User: The target is heat shock protein 15 from Gammaproteobacteria: MSEGIRIDSWLWAARFFKTRSLAKQAVEGGKIQVDGAKAKPSKTVQPGSEVVIRKGDEQWTVRVEGLSNRRGPASIAQTLYQETEESRQQRQTKSEQRRLAHNANASPDHRPSKKERRDLARFKRDNDI

The starting nanobody, numbered sequentially rather than by an antibody scheme, is: EVQLVESGGRLVRTGGSLRLSCAASGFTFSDYSMGWFRQAPGKEREVVAAINSDGTIIWHADFVKGRFTISRDNAKNTVYLQMNSLKPEDTAVYYCAAGDPGVIFTKPDRADYWGQGTQVTVSS

The predicted pose of the binder on its target:
């Protein structure tokens, strides 16, 4: 009797990737670890598995809490995992750093204020970046 | 009215076997994932096994793997738990629960409906 669900299907169901093909490509590209090891697309996961997901500049470390072979709304997808506190903090720090860097660097429609530049500098000092 | 009614719990000796049943009514059973949970005195309710709506995904907790088997019969609106090689630490009230279709859930707060429970007691 087969237990668990394939990692590529799970990643898609949990909404880390928009399509199964993209999830499979991420696994084949070495972006996904399960319980500390690089996964094949057919690797199965179960509740309690630890999954590390590299997606662009972000890295998610999550523990599997549910299984699905269907891609439902975000509220259902979020029930499939719990992100570790360390992972959440690291993502939040990087997201704030990127936001402050974007505002401090001119865009076609925006010149960063003195305050925005000070906010970015302070953020980097507070987080040893 | 949604009802989940567990049956089959009783006193058995260590090494014995039981089959639990959970009869469902008041909702479209084949649209729901089902789970078995248990609660021992002084402990939190914990997931034992789960099965999605069409039986294509099945999962058992490590502490029962190889000993317990979840199954379902959608024609009879019933989910089962076959319990073999029972141990004293399996003593608990066993609950069936229903949740979102196609989603195996392991946390009690993800269940939409609960049964009243059936007592399983395993003696030395």
């Amino acid at each position: 009797m087969s237990e668990g669900i394939r990692i590529d299907s799970w990643l898609w169901a949990a909404r880390f990737f928009k399509t199964r093909s993209l999830a499979k490509q991420a696994v084949e590209g070495g972006k996904i670890q399960v319980d500390g090891a690089k996964a094949k697309p057919s690797k199965t996961v179960q509740p309690g598995s630890e999954v590390v997901i590299r997606k662009g500049d972000e890295q998610w470390t999550v523990r599997v809490e549910g299984l699905s072979n269907r891609r439902g709304p975000a509220s259902i997808a979020q029930t499939l995992y719990q992100e570790t506190e360390e992972s959440r903090q690291q993502r939040q720090t990087k997201s704030e750093q990127r936001r402050l860097a974007h505002n401090a660097n001119a865009s076609p429609d925006h010149r960063p204020s003195k305050k925005e530049r000070r906010d970015l500098a302070r953020f980097k000092r507070d987080n040893d970046i | 009215e949604v009802q989940l009614v567990e049956s089959g719990g009783r006193l058995v000796r260590t090494g014995g076997s039981l089959r639990l049943s959970c009869a469902a009514s008041g909702f479209t059973f084949s649209d729901y994932s089902m789970g078995w949970f248990r609660q021992a005195p002084g402990k939190e309710r914990e997931v034992v096994a789960a099965i999605n709506s069409d039986g294509t995904i099945i999962w058992h907790a490590d502490f029962v793997k190889g000993r317990f088997t979840i199954s379902r019969d959608n024609a009879k609106n019933t989910v089962y738990l076959q319990m073999n090689s029972l141990k004293p630490e399996d003593t608990a009230v066993y609950y069936c629960a229903a949740g979102d279709p196609g989603v195996i859930f392991t946390k009690p707060d993800r269940a939409d409906y609960w049964g009243q429970g059936t007592q399983v007691t395993v003696s030395s």

Reply: All structures and binding effects here are model predictions, so experiments might show something different.

User: In the binder's CDR3, Gly102 hydrogen-bonds through its backbone to target Ser68. Would Gly102→Asn make a stronger or weaker binder?

Reply: Stronger, by prediction, so the change is kept. Asn102 retains that bond and both packs against and hydrogen-bonds to target Arg70, which loses its bond to binder Ser53. The gain probably comes from having a side chain that reaches the arginine.

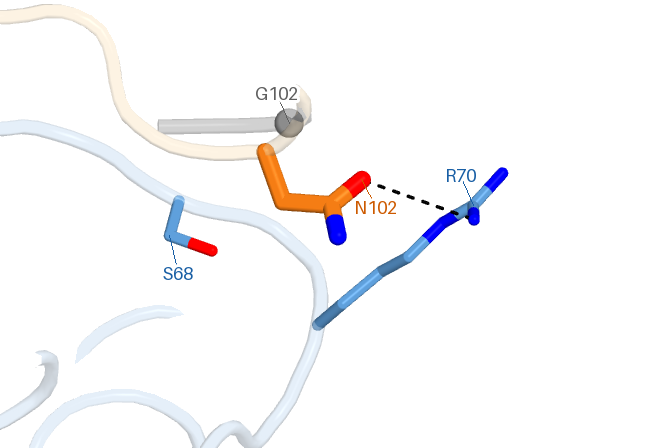
Gly102→Asn beside target Ser68 and Arg70, with the old residue gray, the new one orange and target residues blue. Throughout, dashed lines are the polar contacts of just the one model drawn; a bond that most other predictions lack is treated as absent in the text.

User: Binder Asn52, in CDR2, only grazes target Asn69. Rate Asn52→Asp: helps, hurts, or neutral?

Reply: Neutral in the model, and not kept. Asp52 makes no lasting target contact, though binder Thr106 gains a backbone bond with target Glu65. Position 52 seems too peripheral for the charge to matter.

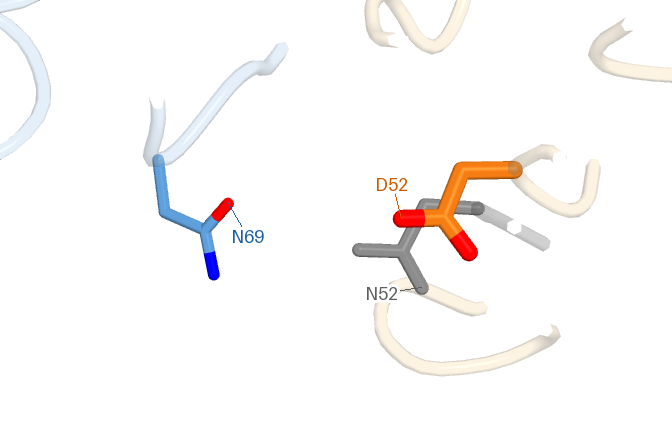
Asn52→Asp beside target Asn69.

User: Binder Ile104, in CDR3, rests against target Leu67, and their backbones hydrogen-bond. Does Ile104→Trp give the target a stronger partner than the best design so far?

Reply: No, a weaker one is predicted. Trp104 keeps both contacts and also reaches target Pro47, but its large ring may be hard to accommodate where the backbones meet.

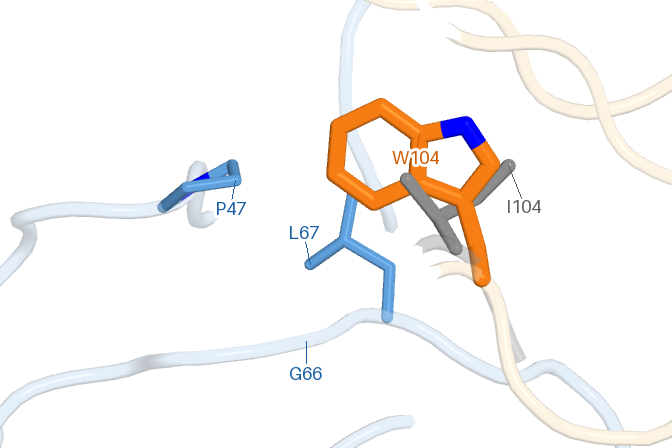
Ile104→Trp with target Pro47, Gly66 and Leu67.

User: Binder Ile57, in CDR2, lies along target Leu67, Ser68 and Asn69. What is the expected effect of Ile57→Pro?

Reply: It is expected to diminish binding. Pro57 touches target Ile5 instead, binder Trp59 picks up target Leu67, and binder Lys65 loses its hydrogen bond to target Gln46. Proline's rigid backbone may distort the loop.

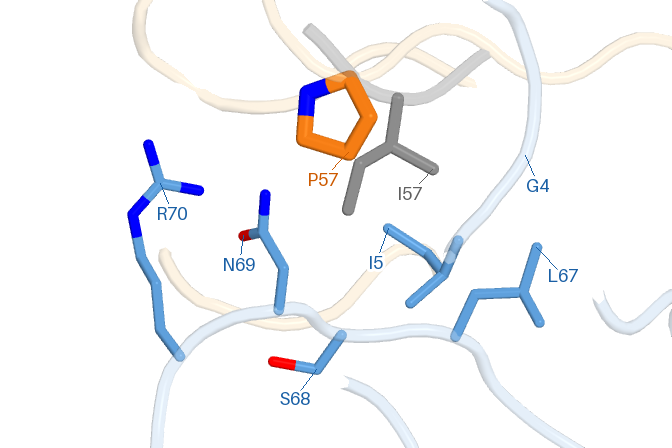
Ile57→Pro with target Ile5, Leu67, Ser68 and Asn69.

User: Binder Val103, in CDR3, touches Leu80 on a target helix. Would Val103→Met make a stronger or weaker binder?

Reply: Weaker, as modelled. Met103 still touches that leucine, so the contacts don't explain the drop. A longer, more flexible chain may cost more to hold in place.

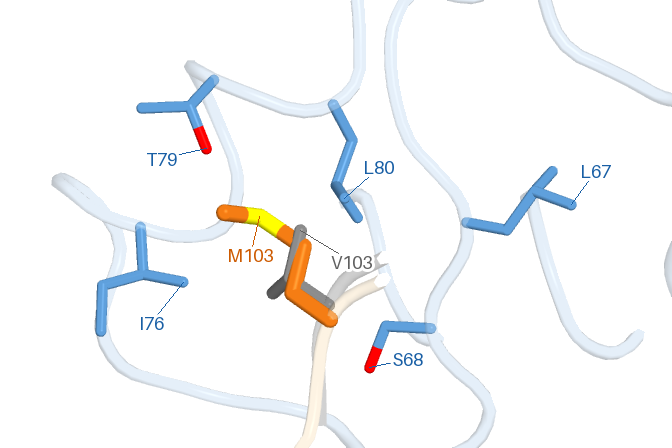
Val103→Met with target Leu67, Ile76, Thr79 and Leu80.

User: Binder Arg110, in CDR3, leans on Thr79 in the target helix. Rate Arg110→Thr: helps, hurts, or neutral?

Reply: Predicted neutral, so arginine stays. Thr110 keeps the contact, suggesting that it needs no positive charge. Elsewhere, binder Thr106 gains packing on target Glu65, while binder Ile57 loses packing on target Leu67 and Ser68, as does binder His60 on target Glu3.

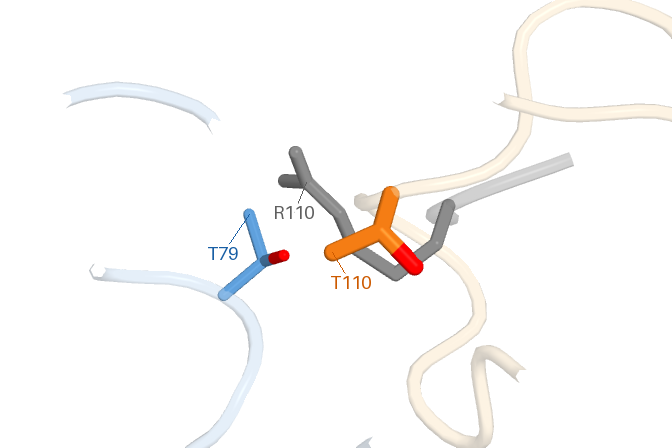
Arg110→Thr beside target Thr79.

User: Back to binder Ile57, against target Leu67, Ser68 and Asn69. Does Ile57→Thr give a stronger partner than the best design so far?

Reply: No, an equivalent one by prediction, so isoleucine stays. Like proline, Thr57 shifts to target Ile5 while binder Trp59 meets target Leu67. That rearrangement thus looks tolerable, and proline's penalty more likely reflects its rigidity or the lost bond to target Gln46.

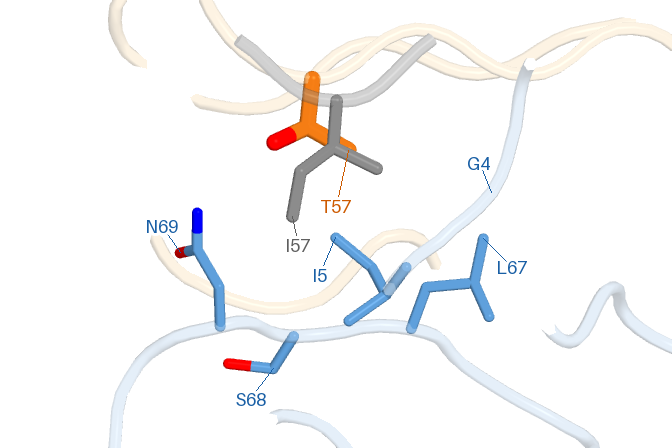
Ile57→Thr with target Ile5, Leu67, Ser68 and Asn69.

User: Binder Thr106, in CDR3, touches target Pro47 and hydrogen-bonds to the backbone of target Glu65. What is the expected effect of Thr106→Leu?

Reply: It is expected to diminish binding sharply. Leu106 still touches the proline but has no hydroxyl to make the bond, probably leaving a polar backbone group unpaired beside a bulkier, greasy side chain.

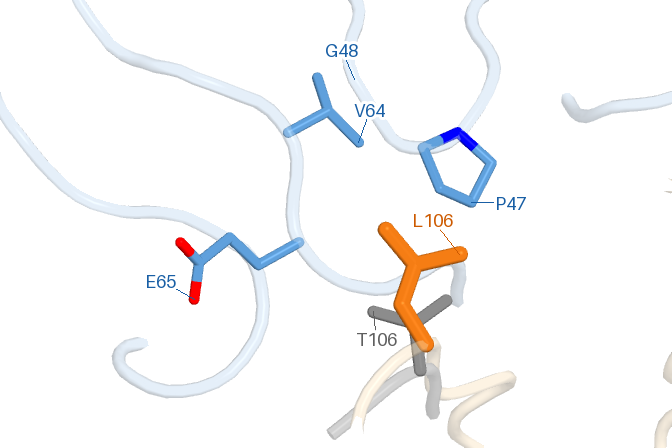
Thr106→Leu with target Pro47, Gly48, Val64 and Glu65.

User: Take binder Ile104 again, with its packing and backbone bond to target Leu67. Would Ile104→Tyr make a stronger or weaker binder?

Reply: Much weaker, the model predicts. Both contacts survive, so they offer no explanation. Together with tryptophan, the result suggests that large aromatic rings fit poorly here.

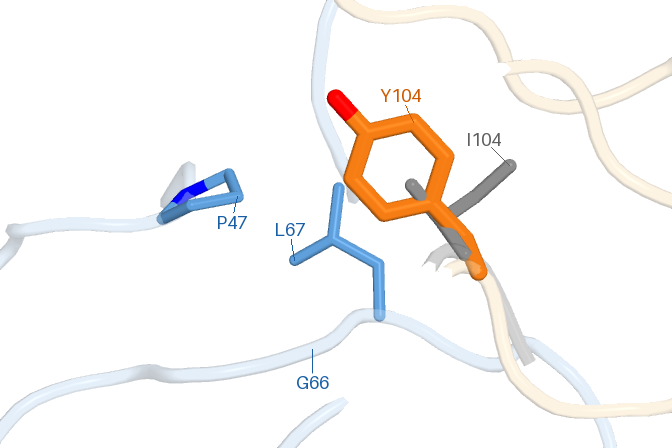
Ile104→Tyr with target Pro47, Gly66 and Leu67.

User: Binder Asp100, in CDR3, sits against target Ile76. Rate Asp100→Trp: helps, hurts, or neutral?

Reply: Neutral as computed, and not kept. Trp100 finds no stable contact, and binder Asn102 loses its hydrogen bond to target Arg70. Neither that bond nor the aspartate's contact appears essential.

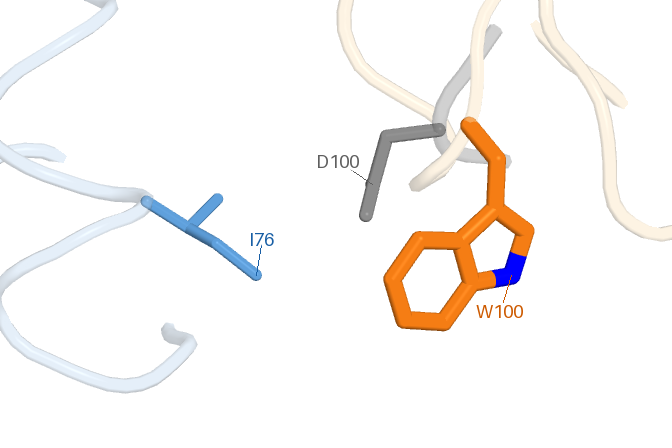
Asp100→Trp beside target Ile76.

User: Binder Ile58, in CDR2, touches target Met1 and pairs backbones with target Gly4. Does Ile58→Leu give a stronger partner than the best design so far?

Reply: No, a weaker one in the model. Leu58 keeps both contacts, adding packing on target Glu3 and a backbone bond with target Ser2. However, binder Ile57 comes off target Leu67 and Ser68, and binder His60 stops packing on Glu3. Those same losses are harmless with Arg110→Thr, so the cause is unclear; isoleucine's branching near the backbone may better support an extended strand.

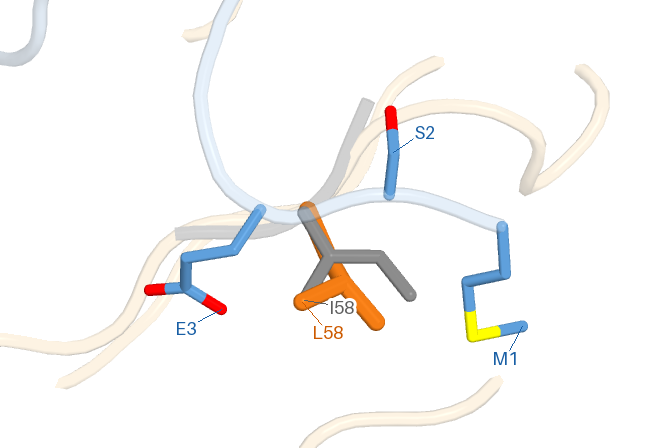
Ile58→Leu with target Met1, Ser2 and Glu3.

User: Return to binder Val103, against target Leu80. What is the expected effect of Val103→Arg?

Reply: It is expected to diminish binding greatly. Arg103 packs against target Thr79 and Leu80 and hydrogen-bonds to the threonine, while binder Asn102 loses its bond to target Arg70. As with methionine, length may be the problem, here worsened by a charge beside a hydrophobic surface.

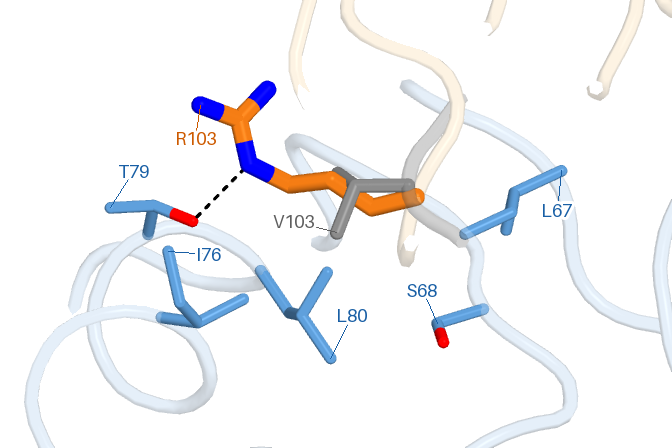
Val103→Arg with target Leu67, Ile76, Thr79 and Leu80.

User: Binder Ile104 still packs and pairs backbones with target Leu67. Would Ile104→Val make a stronger or weaker binder?

Reply: Stronger, by prediction, and it joins Asn102 in the best design so far. Val104 keeps the backbone bond, although the packing drops away in this model. Given the aromatic results, a compact side chain probably lets the backbones meet more comfortably.

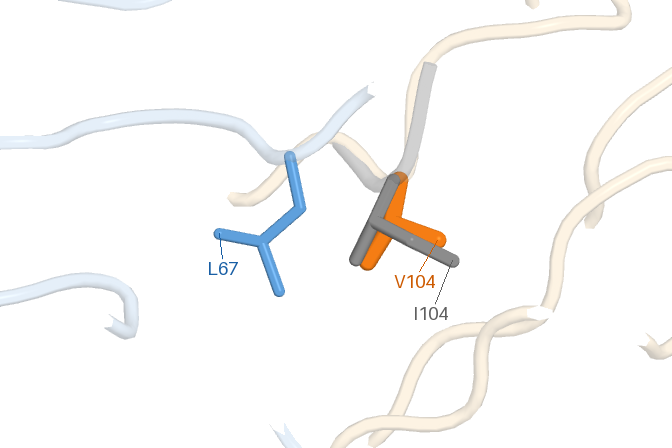
Ile104→Val beside target Leu67.

User: Binder Asn102 now rests on target Arg70 and bonds through its backbone to target Ser68. Rate Asn102→Trp: helps, hurts, or neutral?

Reply: It hurts predicted binding. Trp102 lies against target Arg70 and Ile76, but the backbone bond disappears. Making room for the ring may pull the loop out of position.

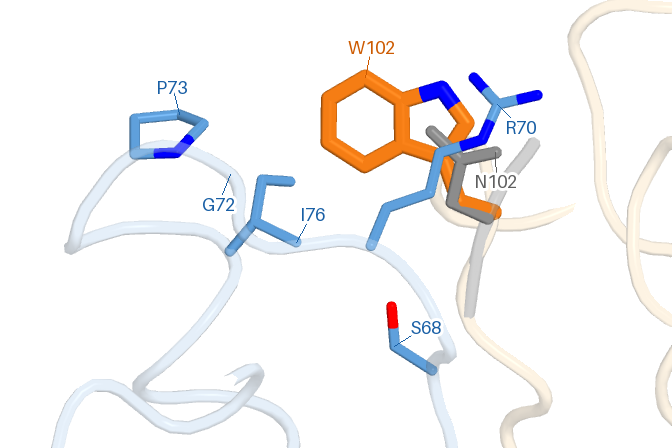
Asn102→Trp with target Ser68, Arg70 and Ile76.

User: Binder Ala111, in CDR3, has no consistent target contact. Does Ala111→Tyr give a stronger partner than the best design so far?

Reply: Yes, a stronger partner is predicted, and the change is kept. Tyr111 has no consistent contact either, so it may act indirectly by reshaping the loop. Binder Thr56 and Ile58 regain hydrogen bonds to target Asn69 and Gly4 respectively, and binder Val103 meets target Gly66. Meanwhile, binder Lys65 lets go of target Glu3 and Gln46, and binder Asp100 leaves target Ile76.

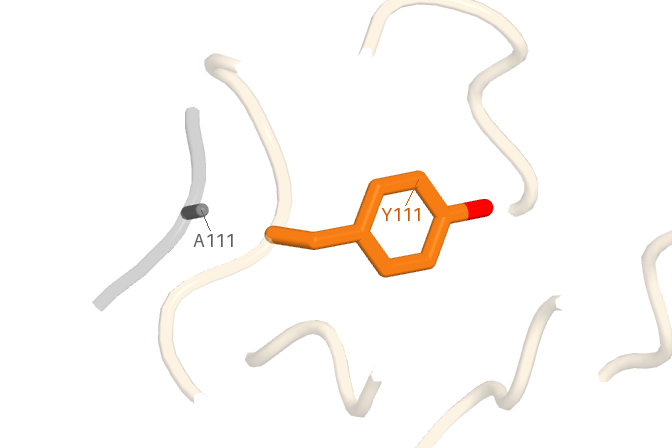
Ala111→Tyr, with no target residue near enough to draw.

User: Binder Arg110 now only brushes target Thr79. What is the expected effect of Arg110→Ser?

Reply: It is expected to diminish binding. Ser110 has no lasting target contact, and binder Phe105 loses its packing on target Glu65. Since threonine is tolerated, albeit in an earlier design, serine may be too small to support the loop.

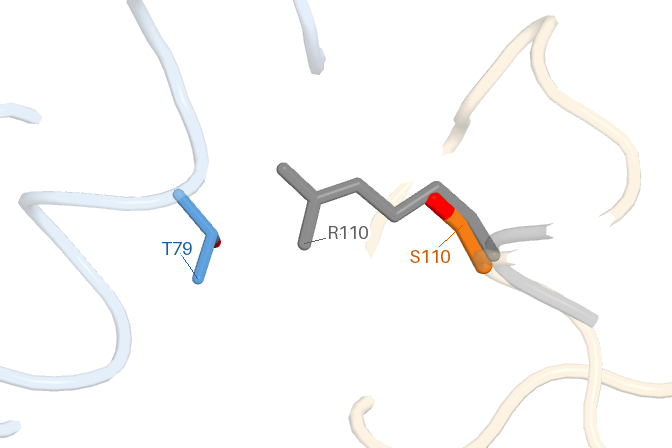
Arg110→Ser beside target Thr79.

User: Which design is best overall?

Reply: The one carrying Gly102→Asn/Ile104→Val/Ala111→Tyr, which has a confidently modelled interface and is predicted to bind far better than the start: EVQLVESGGRLVRTGGSLRLSCAASGFTFSDYSMGWFRQAPGKEREVVAAINSDGTIIWHADFVKGRFTISRDNAKNTVYLQMNSLKPEDTAVYYCAAGDPNVVFTKPDRYDYWGQGTQVTVSS

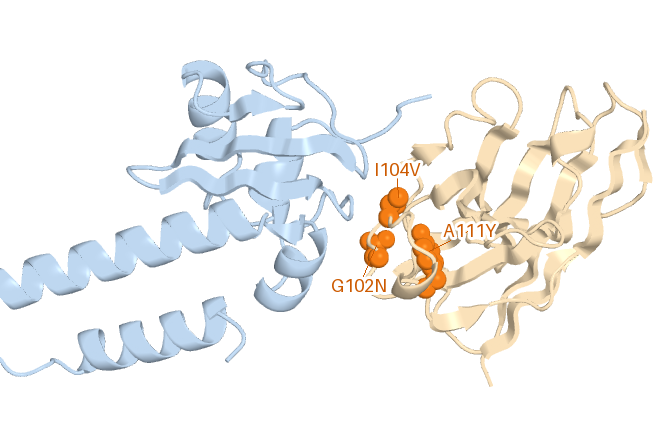
The final complex, with the target pale blue, the binder pale orange and the changed side chains as orange spheres.

User: What does this target want from a binder?

Reply: The predictions favor a close fit along the target loop from Glu65 to Arg70. In CDR3, that means compact valines at 103, against target Gly66, Leu67 and Leu80, and at 104, pairing backbones with Leu67. It also means a small hydroxyl-bearing threonine at 106, beside target Pro47. Asparagine is preferred at binder position 102, although its early contacts are not evident in the final model, and tyrosine at 111 seems to help indirectly. Binder Phe105 and Lys107, never varied, meet target Glu65 with aromatic packing and a salt bridge.

Around CDR2, binder Ser53, Thr56, Trp59 and His60 hydrogen-bond to target Arg70, Asn69, Gln46 and Glu3 respectively. The predictions favor isoleucine over leucine at binder position 58, which pairs backbones with target Gly4, and accept isoleucine or threonine at 57.

They disfavor proline at binder position 57, tryptophan at 102, long or charged chains at 103, large aromatics at 104, leucine at 106 and serine at 110. On this surface, extra contacts from a bigger side chain often come with weaker predicted binding.